# A nanobody against a Streptomyces canus pyridoxamine 5'-phosphate oxidase family protein

Target sequence: MSRATVQLPAATRAFLARPHTAAFTTLRPDGTPHVTPVRFTFDAATGLVRVTTRAGTRKARNVLAGGPAARTALCQADGFRWVTLEGRAAVTDDPVRLAEAVRRYTDRYRAQPPAPLDLVVIEIAVDRVLSLNLR

Starting nanobody, numbered sequentially rather than by an antibody scheme: EVQLQESGGGLVQAGGSLRLSCAASGSLSGYLIMGWYRQAPGKQREVVAVINDGGRLSYVDSVKGRFTISRDNAKNTVYLQMNSLKPEDTAVYYCNVQFRRRGIIEEWGKGTLVTVSS

Structure prediction before any mutation:
């Protein structure tokens, strides 16, 4: 974990702080895109995006199938303003990492995340940030 | 409705030990995770150790080998044994339970202060 923190401009951090869904893109094993809206959290101190989901979903299976090289993209857009967070992703059901994801989800959305029996978290180590029109 | 009461915090010298207790009143039916979080001054609350409904234990890396979480089902109590304490462990420690309802609901204790002096 000694990766450098992601440094974002203040406007970008403010935009991402607003609770909003984002379009989350993963690649199927045949290379075709899968895109769905998700709730997510972003930790600027570690550069980590978290998406809670079910283990059996297409997005979770796409990340698992991609192995250590699985690249994903997540775009929060509101009108003309948008930020895309790109990075490598992994899926985990580790209890501490799940507990952390739930806490962050609850803080951001002030709402209860879904509680499926096969709950997992997709963790994305962000290494590229794109944005436009943030102010 | 579940209420959580922590005890066992205090002042201890570096290298020392403390045992935190969290007693739960009310039904734990549907619980997913019980455990401990901590919040140091100026920092975000972070998870320390949890035990899930299947008995899996998990720890944040900074406490592995020094802290042990355990549960006494008969007393409806979760414990955190903290050994080899470091000044960096100074924080308010919170008990937490997550429940499956229509989503995941969290219940928190009020916290117990642990101060580790050098």
């Amino acid at each position: 974990m000694s990766r450098a923190t992601v440094q974002l401009p203040a406007a970008t951090r403010a935009f991402l702080a607003r609770p909003h869904t984002a379009a989350f893109t993963t690649l199927r094993p045949d290379g075709t895109p899968h895109v769905t809206p998700v709730r997510f959290t972003f930790d600027a101190a570690t550069g980590l995006v978290r998406v809670t989901t079910r283990a059996g979903t297409r997005k979770a299976r796409n990340v698992l199938a991609g192995g250590p090289a699985a690249r994903t993209a997540l775009c929060q857009a509101d009108g003309f303003r948008w930020v895309t967070l790109e990075g490598r992703a992994a899926v985990t059901d580790d209890p501490v990492r799940l507990a952390e994801a739930v806490r962050r989800y609850t803080d951001r959305y002030r709402a209860q995340p879904p509680a499926p029996l096969d709950l997992v978290v997709i963790e994305i180590a962000v290494d590229r940030v794109l944005s436009l029109n943030l102010r | 409705e579940v209420q959580l009461q922590e005890s066992g915090g205090g002042l201890v010298q570096a290298g020392g030990s403390l045992r935190l207790s969290c007693a739960a009143s009310g039904s734990l039916s549907g619980y997913l995770i019980m455990g401990w979080y901590r919040q140091a001054p100026g920092k975000q609350r972070e998870v320390v150790a949890v035990i899930n409904d299947g008995g899996r234990l998990s720890y944040v890396d900074s406490v592995k080998g020094r802290f042990t979480i355990s549960r006494d089902n008969a007393k409806n109590t979760v414990y955190l044994q903290m050994n080899s304490l470091k000044p960096e462990d100074t924080a308010v420690y919170y008990c937490n339970v997550q429940f499956r309802r229509r989503g995941i609901i969290e219940e928190w204790g009020k916290g117990t202060l642990v101060t580790v002096s050098s």

All structures and binding effects described here are computed, not measured.

## CDR3 against the target's loop and helix

Problem 1. The binder's G103, in CDR3, only grazes the target loop from Q112 to A115. What does G103M do?

Solution. Predicted affinity falls sharply, and the starting sequence remains the working design. The variant has no reliable pose, so contacts cannot explain the loss. Glycine allows unusual backbone shapes, but one result in one sequence does not show that it is required.

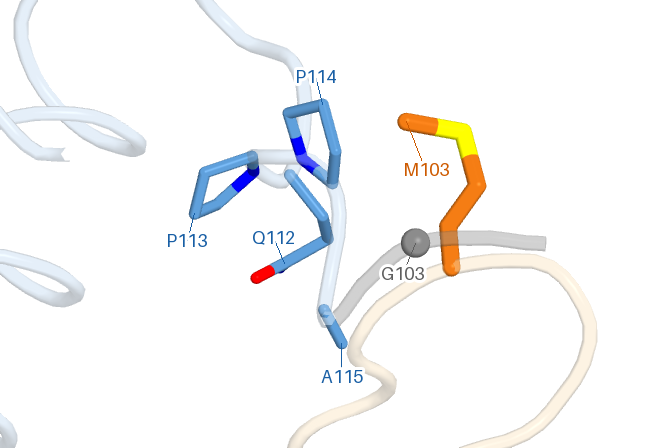
G103M beside target Q112 to A115, with the old side chain in gray, the new one in orange and target residues in blue. The close-ups each come from a single predicted structure, whose polar contacts are dashed; some don't hold up in repeat predictions, and the text doesn't count them.

Problem 2. The binder's I104 packs against target V102, P113 and A115 and shares a backbone hydrogen bond with P113. How does I104T fare?

Solution. It underperforms badly in silico and is dropped. No dependable complex emerges. Threonine is smaller and more polar, so it probably covers this hydrophobic patch poorly.

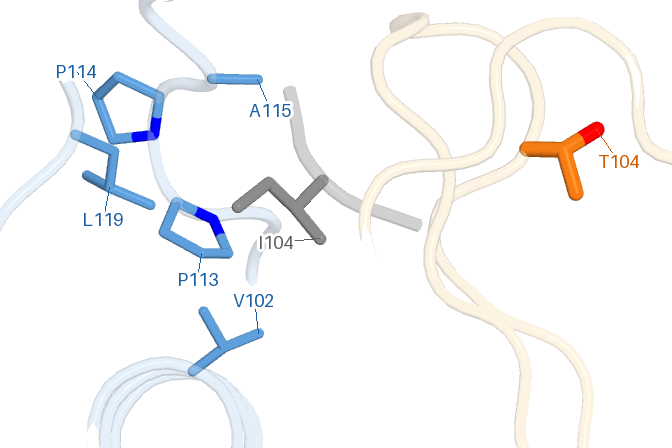
I104T, laid onto the earlier pose, near target V102, P113 and A115.

Problem 3. In CDR3, R100 rests on target A115 and hydrogen-bonds to its backbone. What follows from R100K?

Solution. The substitution is expected to reduce affinity greatly and is set aside. The pose becomes uncertain although the charge is preserved, suggesting that arginine's reach or flat guanidinium group matters here.

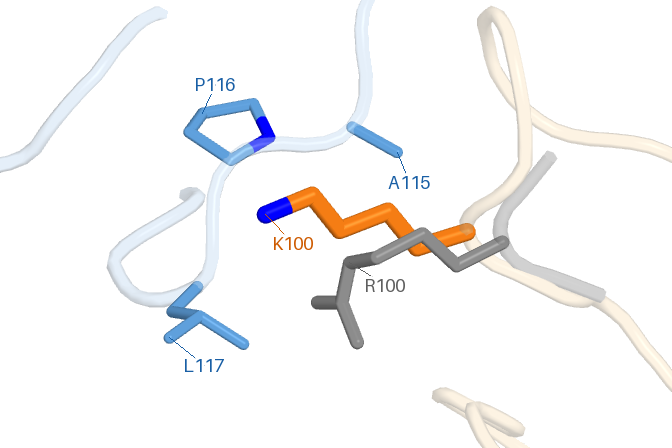
R100K beside target A115, P116 and L117.

Problem 4. Q98, at the base of the binder's CDR3, lies against V102 in the target helix. What happens with Q98M?

Solution. Predicted affinity rises, and this variant becomes the working design. M98 touches target A99 as well as V102, and a nonpolar chain plausibly suits them better than an amide does. Elsewhere, the binder's N52 gains contact with target P95, R56 adds a salt bridge to target D94, and R100 reaches target L117. Framework Y37 loses its contact with target R103.

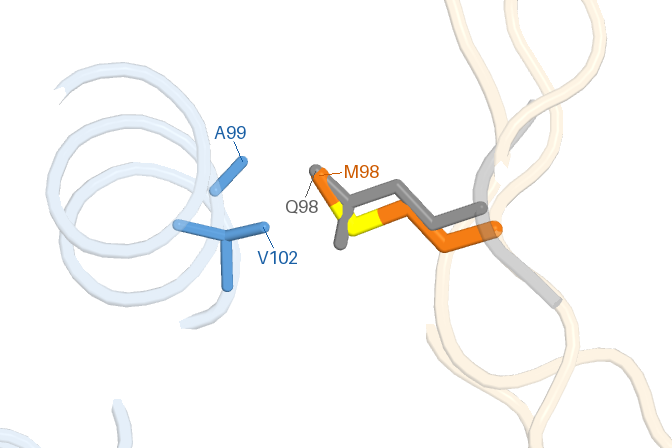
Q98M beside target A99 and V102.

Problem 5. With the binder's M98 lying on target A99 and V102, what is the effect of M98L?

Solution. Predicted affinity falls steeply, so methionine stays. Leucine touches the same two residues, but hydrogen bonds disappear between framework R45 and target R103, and between the binder's S58 and the backbone of target V96. The branched side chain may shift how the nanobody sits on the helix.

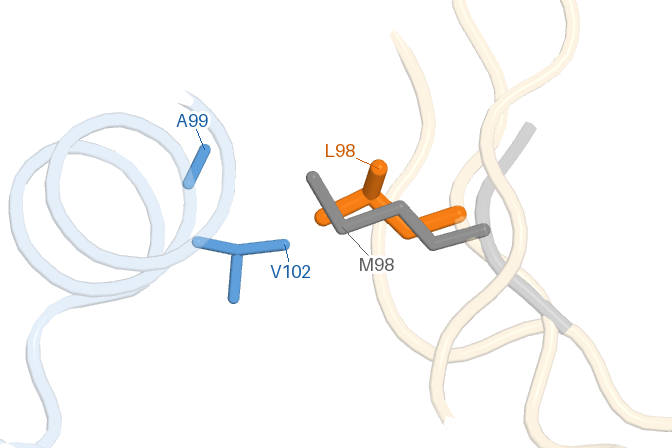
M98L beside target A99 and V102.

Problem 6. This step pairs M98V, at the contact with target A99 and V102, with G103V, where glycine skims target P113 to A115. How does the pair compare?

Solution. It underperforms by a wide margin in silico, and neither substitution is kept. The pose is unreliable. Short, branched valine may fit poorly at 98 or stiffen CDR3 at 103, and the two effects cannot be separated.

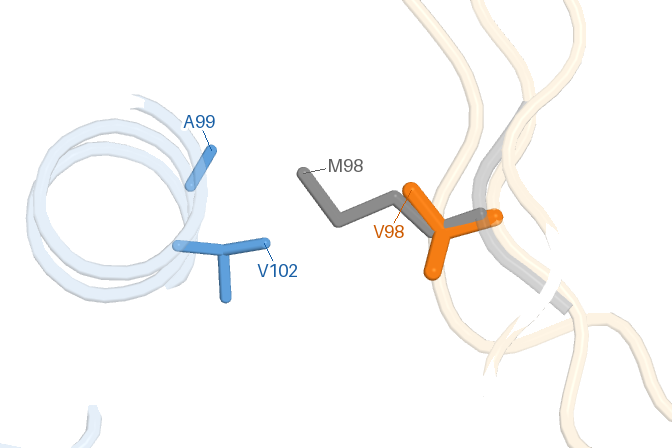
M98V, laid onto the earlier pose, beside target A99 and V102.

## CDR1 and CDR2 near the start of the helix

Problem 7. I33 in CDR1 contacts target P95 and L98, while Y59 in CDR2 hardly reaches target V96. What do I33L and Y59F do together?

Solution. Predicted affinity is about unchanged, and the working design stays as it is. L33 keeps both contacts and adds target A99, while F59 remains at the margin. Both substitutions are conservative, which may be why the pair is tolerated.

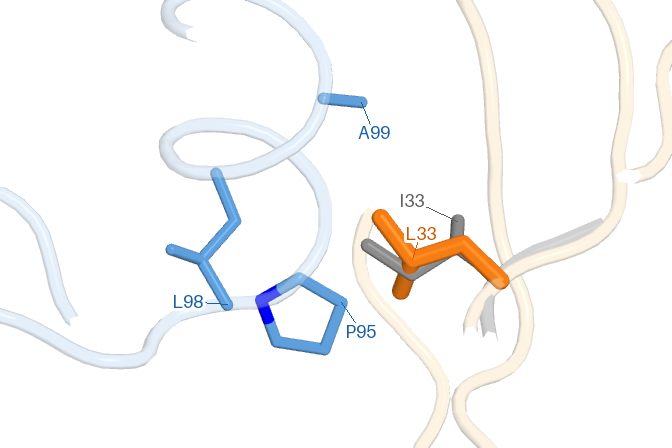
I33L beside target P95, L98 and A99.

Problem 8. R56 in CDR2 forms salt bridges with target D93 and D94 and leans on P95, while the binder's Y59 brushes target V96. What comes of R56Y with Y59W?

Solution. The pair is expected to reduce affinity severely and is discarded. No trustworthy pose is found. Tyrosine cannot form salt bridges with the aspartates, a likely cause, although the bulky tryptophan may contribute.

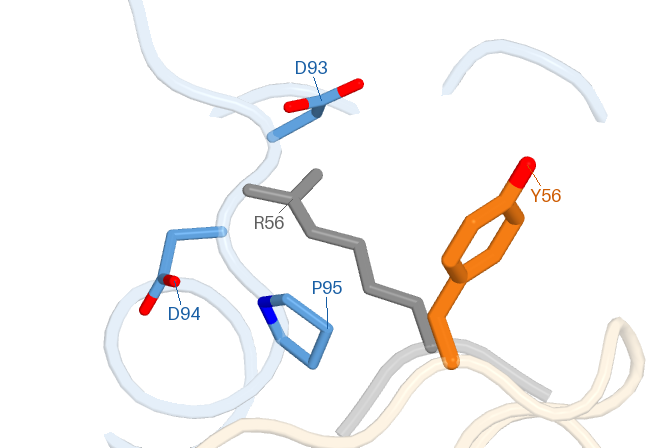
R56Y, laid onto the earlier pose, near target D93, D94 and P95.

Problem 9. The binder's S58 hydrogen-bonds to target D94 and the V96 backbone and packs against P95 and V96. Its G103 sits at the edge of target P113 to A115. How does S58T with G103S perform?

Solution. Predicted affinity falls a long way, and both original residues stay. The binding mode is left in doubt. Threonine's extra methyl group could crowd the snug site at 58, or serine could alter CDR3; this step cannot say which.

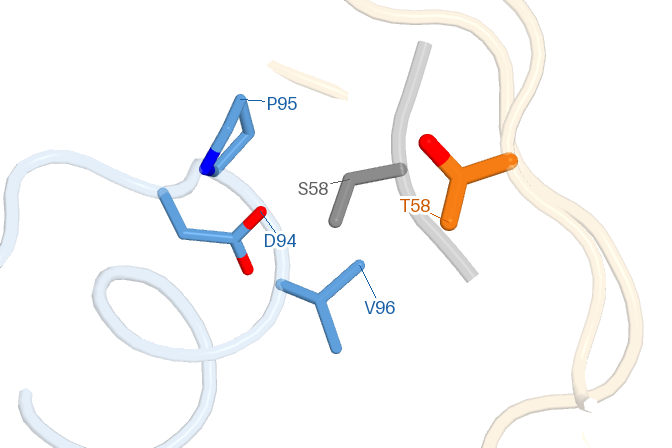
S58T beside target D94, P95 and V96.

## The CDR3 tip and the acidic pair

Problem 10. The working design now carries M98, and its G103 makes only glancing contact with target P113 to A115. What does G103M do in this setting?

Solution. It performs about level in silico and is not adopted. M103 packs against target P113 and P114. The binder's R102 gains a backbone hydrogen bond with target A115 as R100 loses its bond to that residue, so gains and losses may cancel. The contrast with step 1 suggests that this substitution depends on the surrounding sequence.

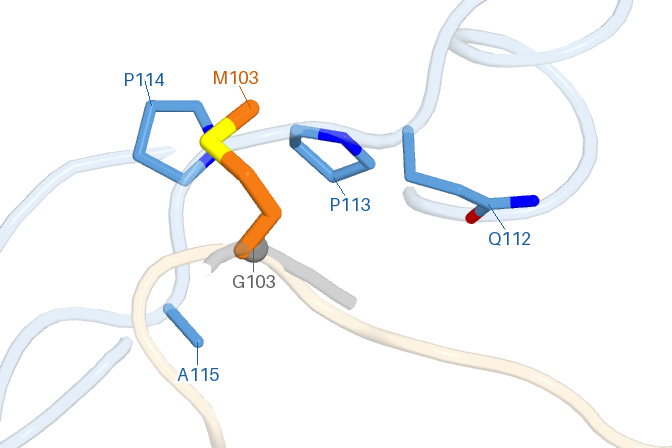
G103M beside target Q112, P113, P114 and A115.

Problem 11. The binder's R56 bridges target D93 and D94 and touches P95. What is the result of R56N alone?

Solution. A large fall in predicted affinity keeps arginine in place. The complex cannot be modelled with confidence. Asparagine is polar but short and neutral, so the acidic pair probably needs a long, positively charged partner.

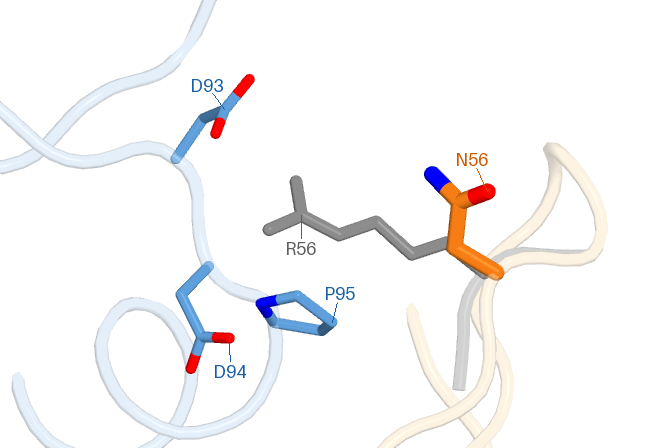
R56N beside target D93, D94 and P95.

Problem 12. The binder's I104 covers target V102, P113 and A115. How does I104L compare?

Solution. Little change in affinity is expected, and isoleucine is retained. Leucine keeps all three contacts and adds target Q112. Together with the threonine result, this suggests that hydrophobic bulk matters more here than the exact branching.

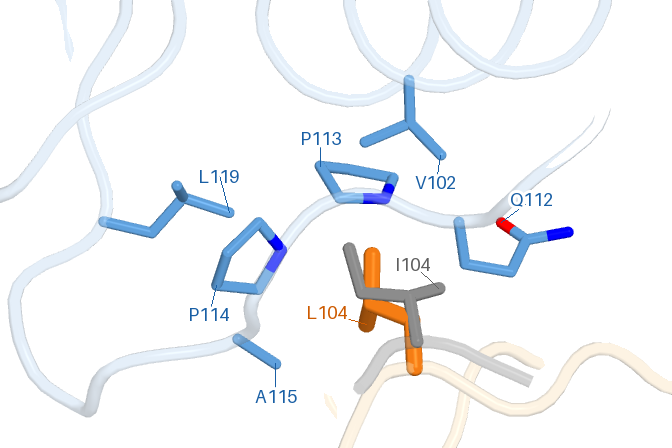
I104L among target V102, Q112, P113 and A115.

## The CDRs from D93 to L119

Problem 13. L32 in CDR1 only just reaches L119, in a target strand. What does L32M do?

Solution. It outperforms the working design in silico and is carried forward. M32 lightly brushes target A115 and L119. A flexible chain may settle more easily at this nonpolar edge, but such faint contacts do not explain the gain.

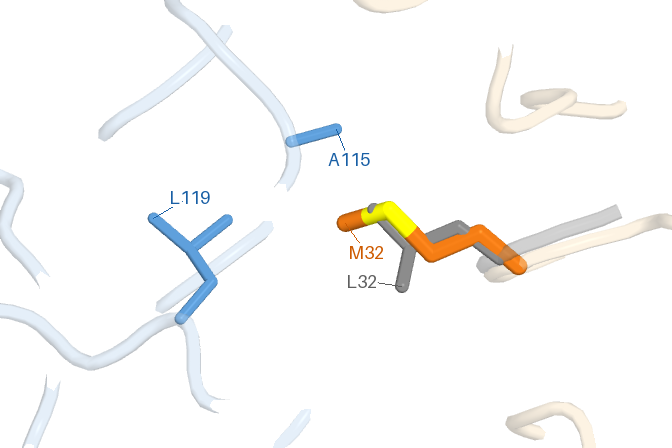
L32M near target A115 and L119.

Problem 14. R56Y replaces the binder's arginine against target D93, D94 and P95, and Y59R puts an arginine where tyrosine grazes target V96. What is the combined effect?

Solution. Predicted affinity falls heavily, and neither substitution is retained. No credible pose results. Net charge is preserved, so the charge probably has to sit within reach of the aspartates, though Y59R could also do harm of its own.

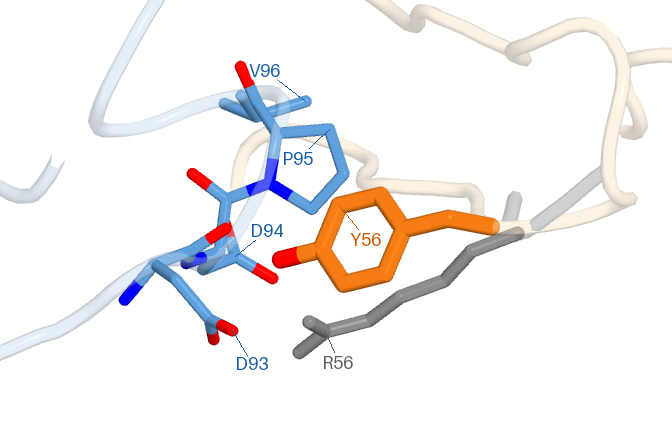
R56Y, laid onto the earlier pose, near target D93, D94, P95 and V96.

Problem 15. In CDR2, N52 and R56 both touch target P95, and R56 also pairs with target D93 and D94. How does N52L with R56H fare?

Solution. The variant underperforms markedly in silico, leaving the working design unchanged. Its placement is unresolved. Histidine is shorter than arginine and mostly neutral at physiological pH, so lost salt bridges are again a plausible cause. The share due to N52L is unknown.

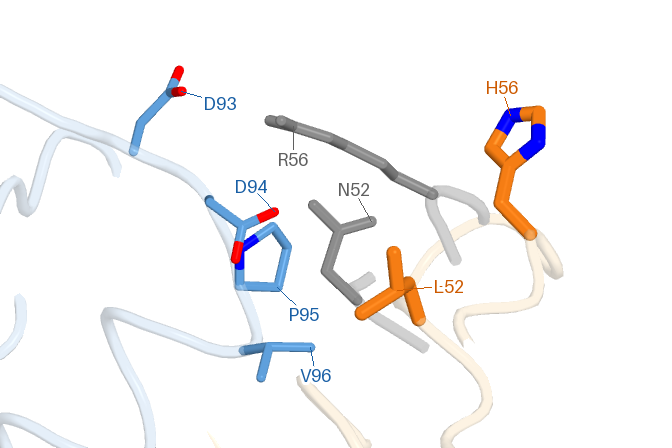
R56H and N52L beside target D93, D94, P95 and V96.

Problem 16. In the working design, which carries M32 and M98, G103 skirts target P113 to A115 and E106 hydrogen-bonds to target Q112. What happens with G103M and E106Q?

Solution. The pair is expected to enhance affinity and joins the working design. M103 packs along target Q112, P113 and P114, while Q106 keeps the hydrogen bond without the negative charge. The binder's R102 again gains a backbone bond with target A115 as R100 loses its own. Contacts also lapse between framework V47 and target E100, and between the binder's I104 and target Q112.

Better coverage of the prolines and removal of the charge could both help. Neither substitution earns the credit alone, because G103M was previously tested only without L32M, and E106Q never by itself.

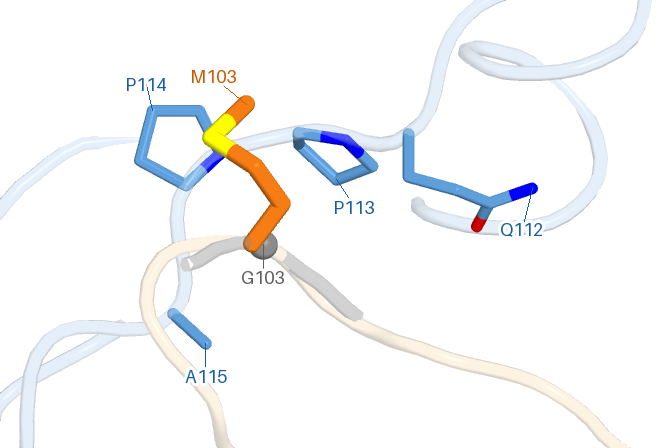
G103M beside target Q112, P113, P114 and A115.

## What the target wants from a binder

The best design carries L32M, Q98M, G103M and E106Q. It far outperforms the starting nanobody in silico, and its interface is modelled with confidence.

Final sequence: EVQLQESGGGLVQAGGSLRLSCAASGSLSGYMIMGWYRQAPGKQREVVAVINDGGRLSYVDSVKGRFTISRDNAKNTVYLQMNSLKPEDTAVYYCNVMFRRRMIIQEWGKGTLVTVSS

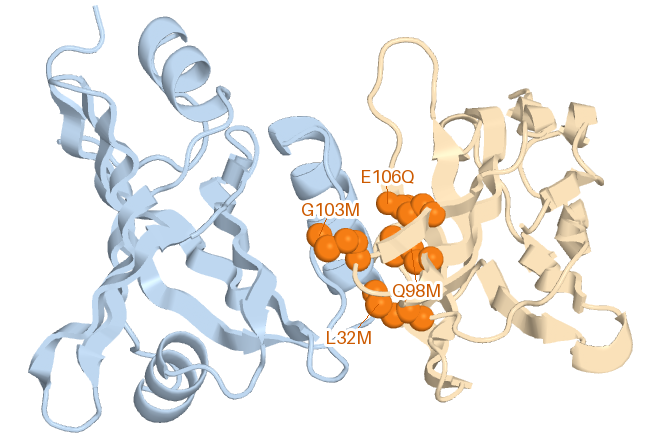
The whole final complex, with the target in pale blue, the binder in pale orange and side chains that differ from the start as orange spheres.

At target D93 and D94, the predictions favor arginine at binder position 56, beside a small hydrogen-bonding serine at 58. Along the helix they favor nonpolar cover: the binder's I33, V47 and V50 over target P95, V96, L98 and A99, and unbranched methionine at 98 against target A99 and V102. Framework R45 adds a backbone hydrogen bond with target R103.

Along the target's proline-rich loop, the predictions favor arginine at binder position 100 and isoleucine or leucine at 104, with backbone hydrogen bonds to target P113 and A115. Methionine is preferred at 32, where it packs against target L119 in the final model. Methionine at 103 depends on context and comes out ahead only alongside M32, M98 and Q106.

The predictions argue against replacing R56, swapping R100 for lysine, putting a small polar residue at 104 or using a branched one at 98. S58T also warrants caution, although it is tested only in combination.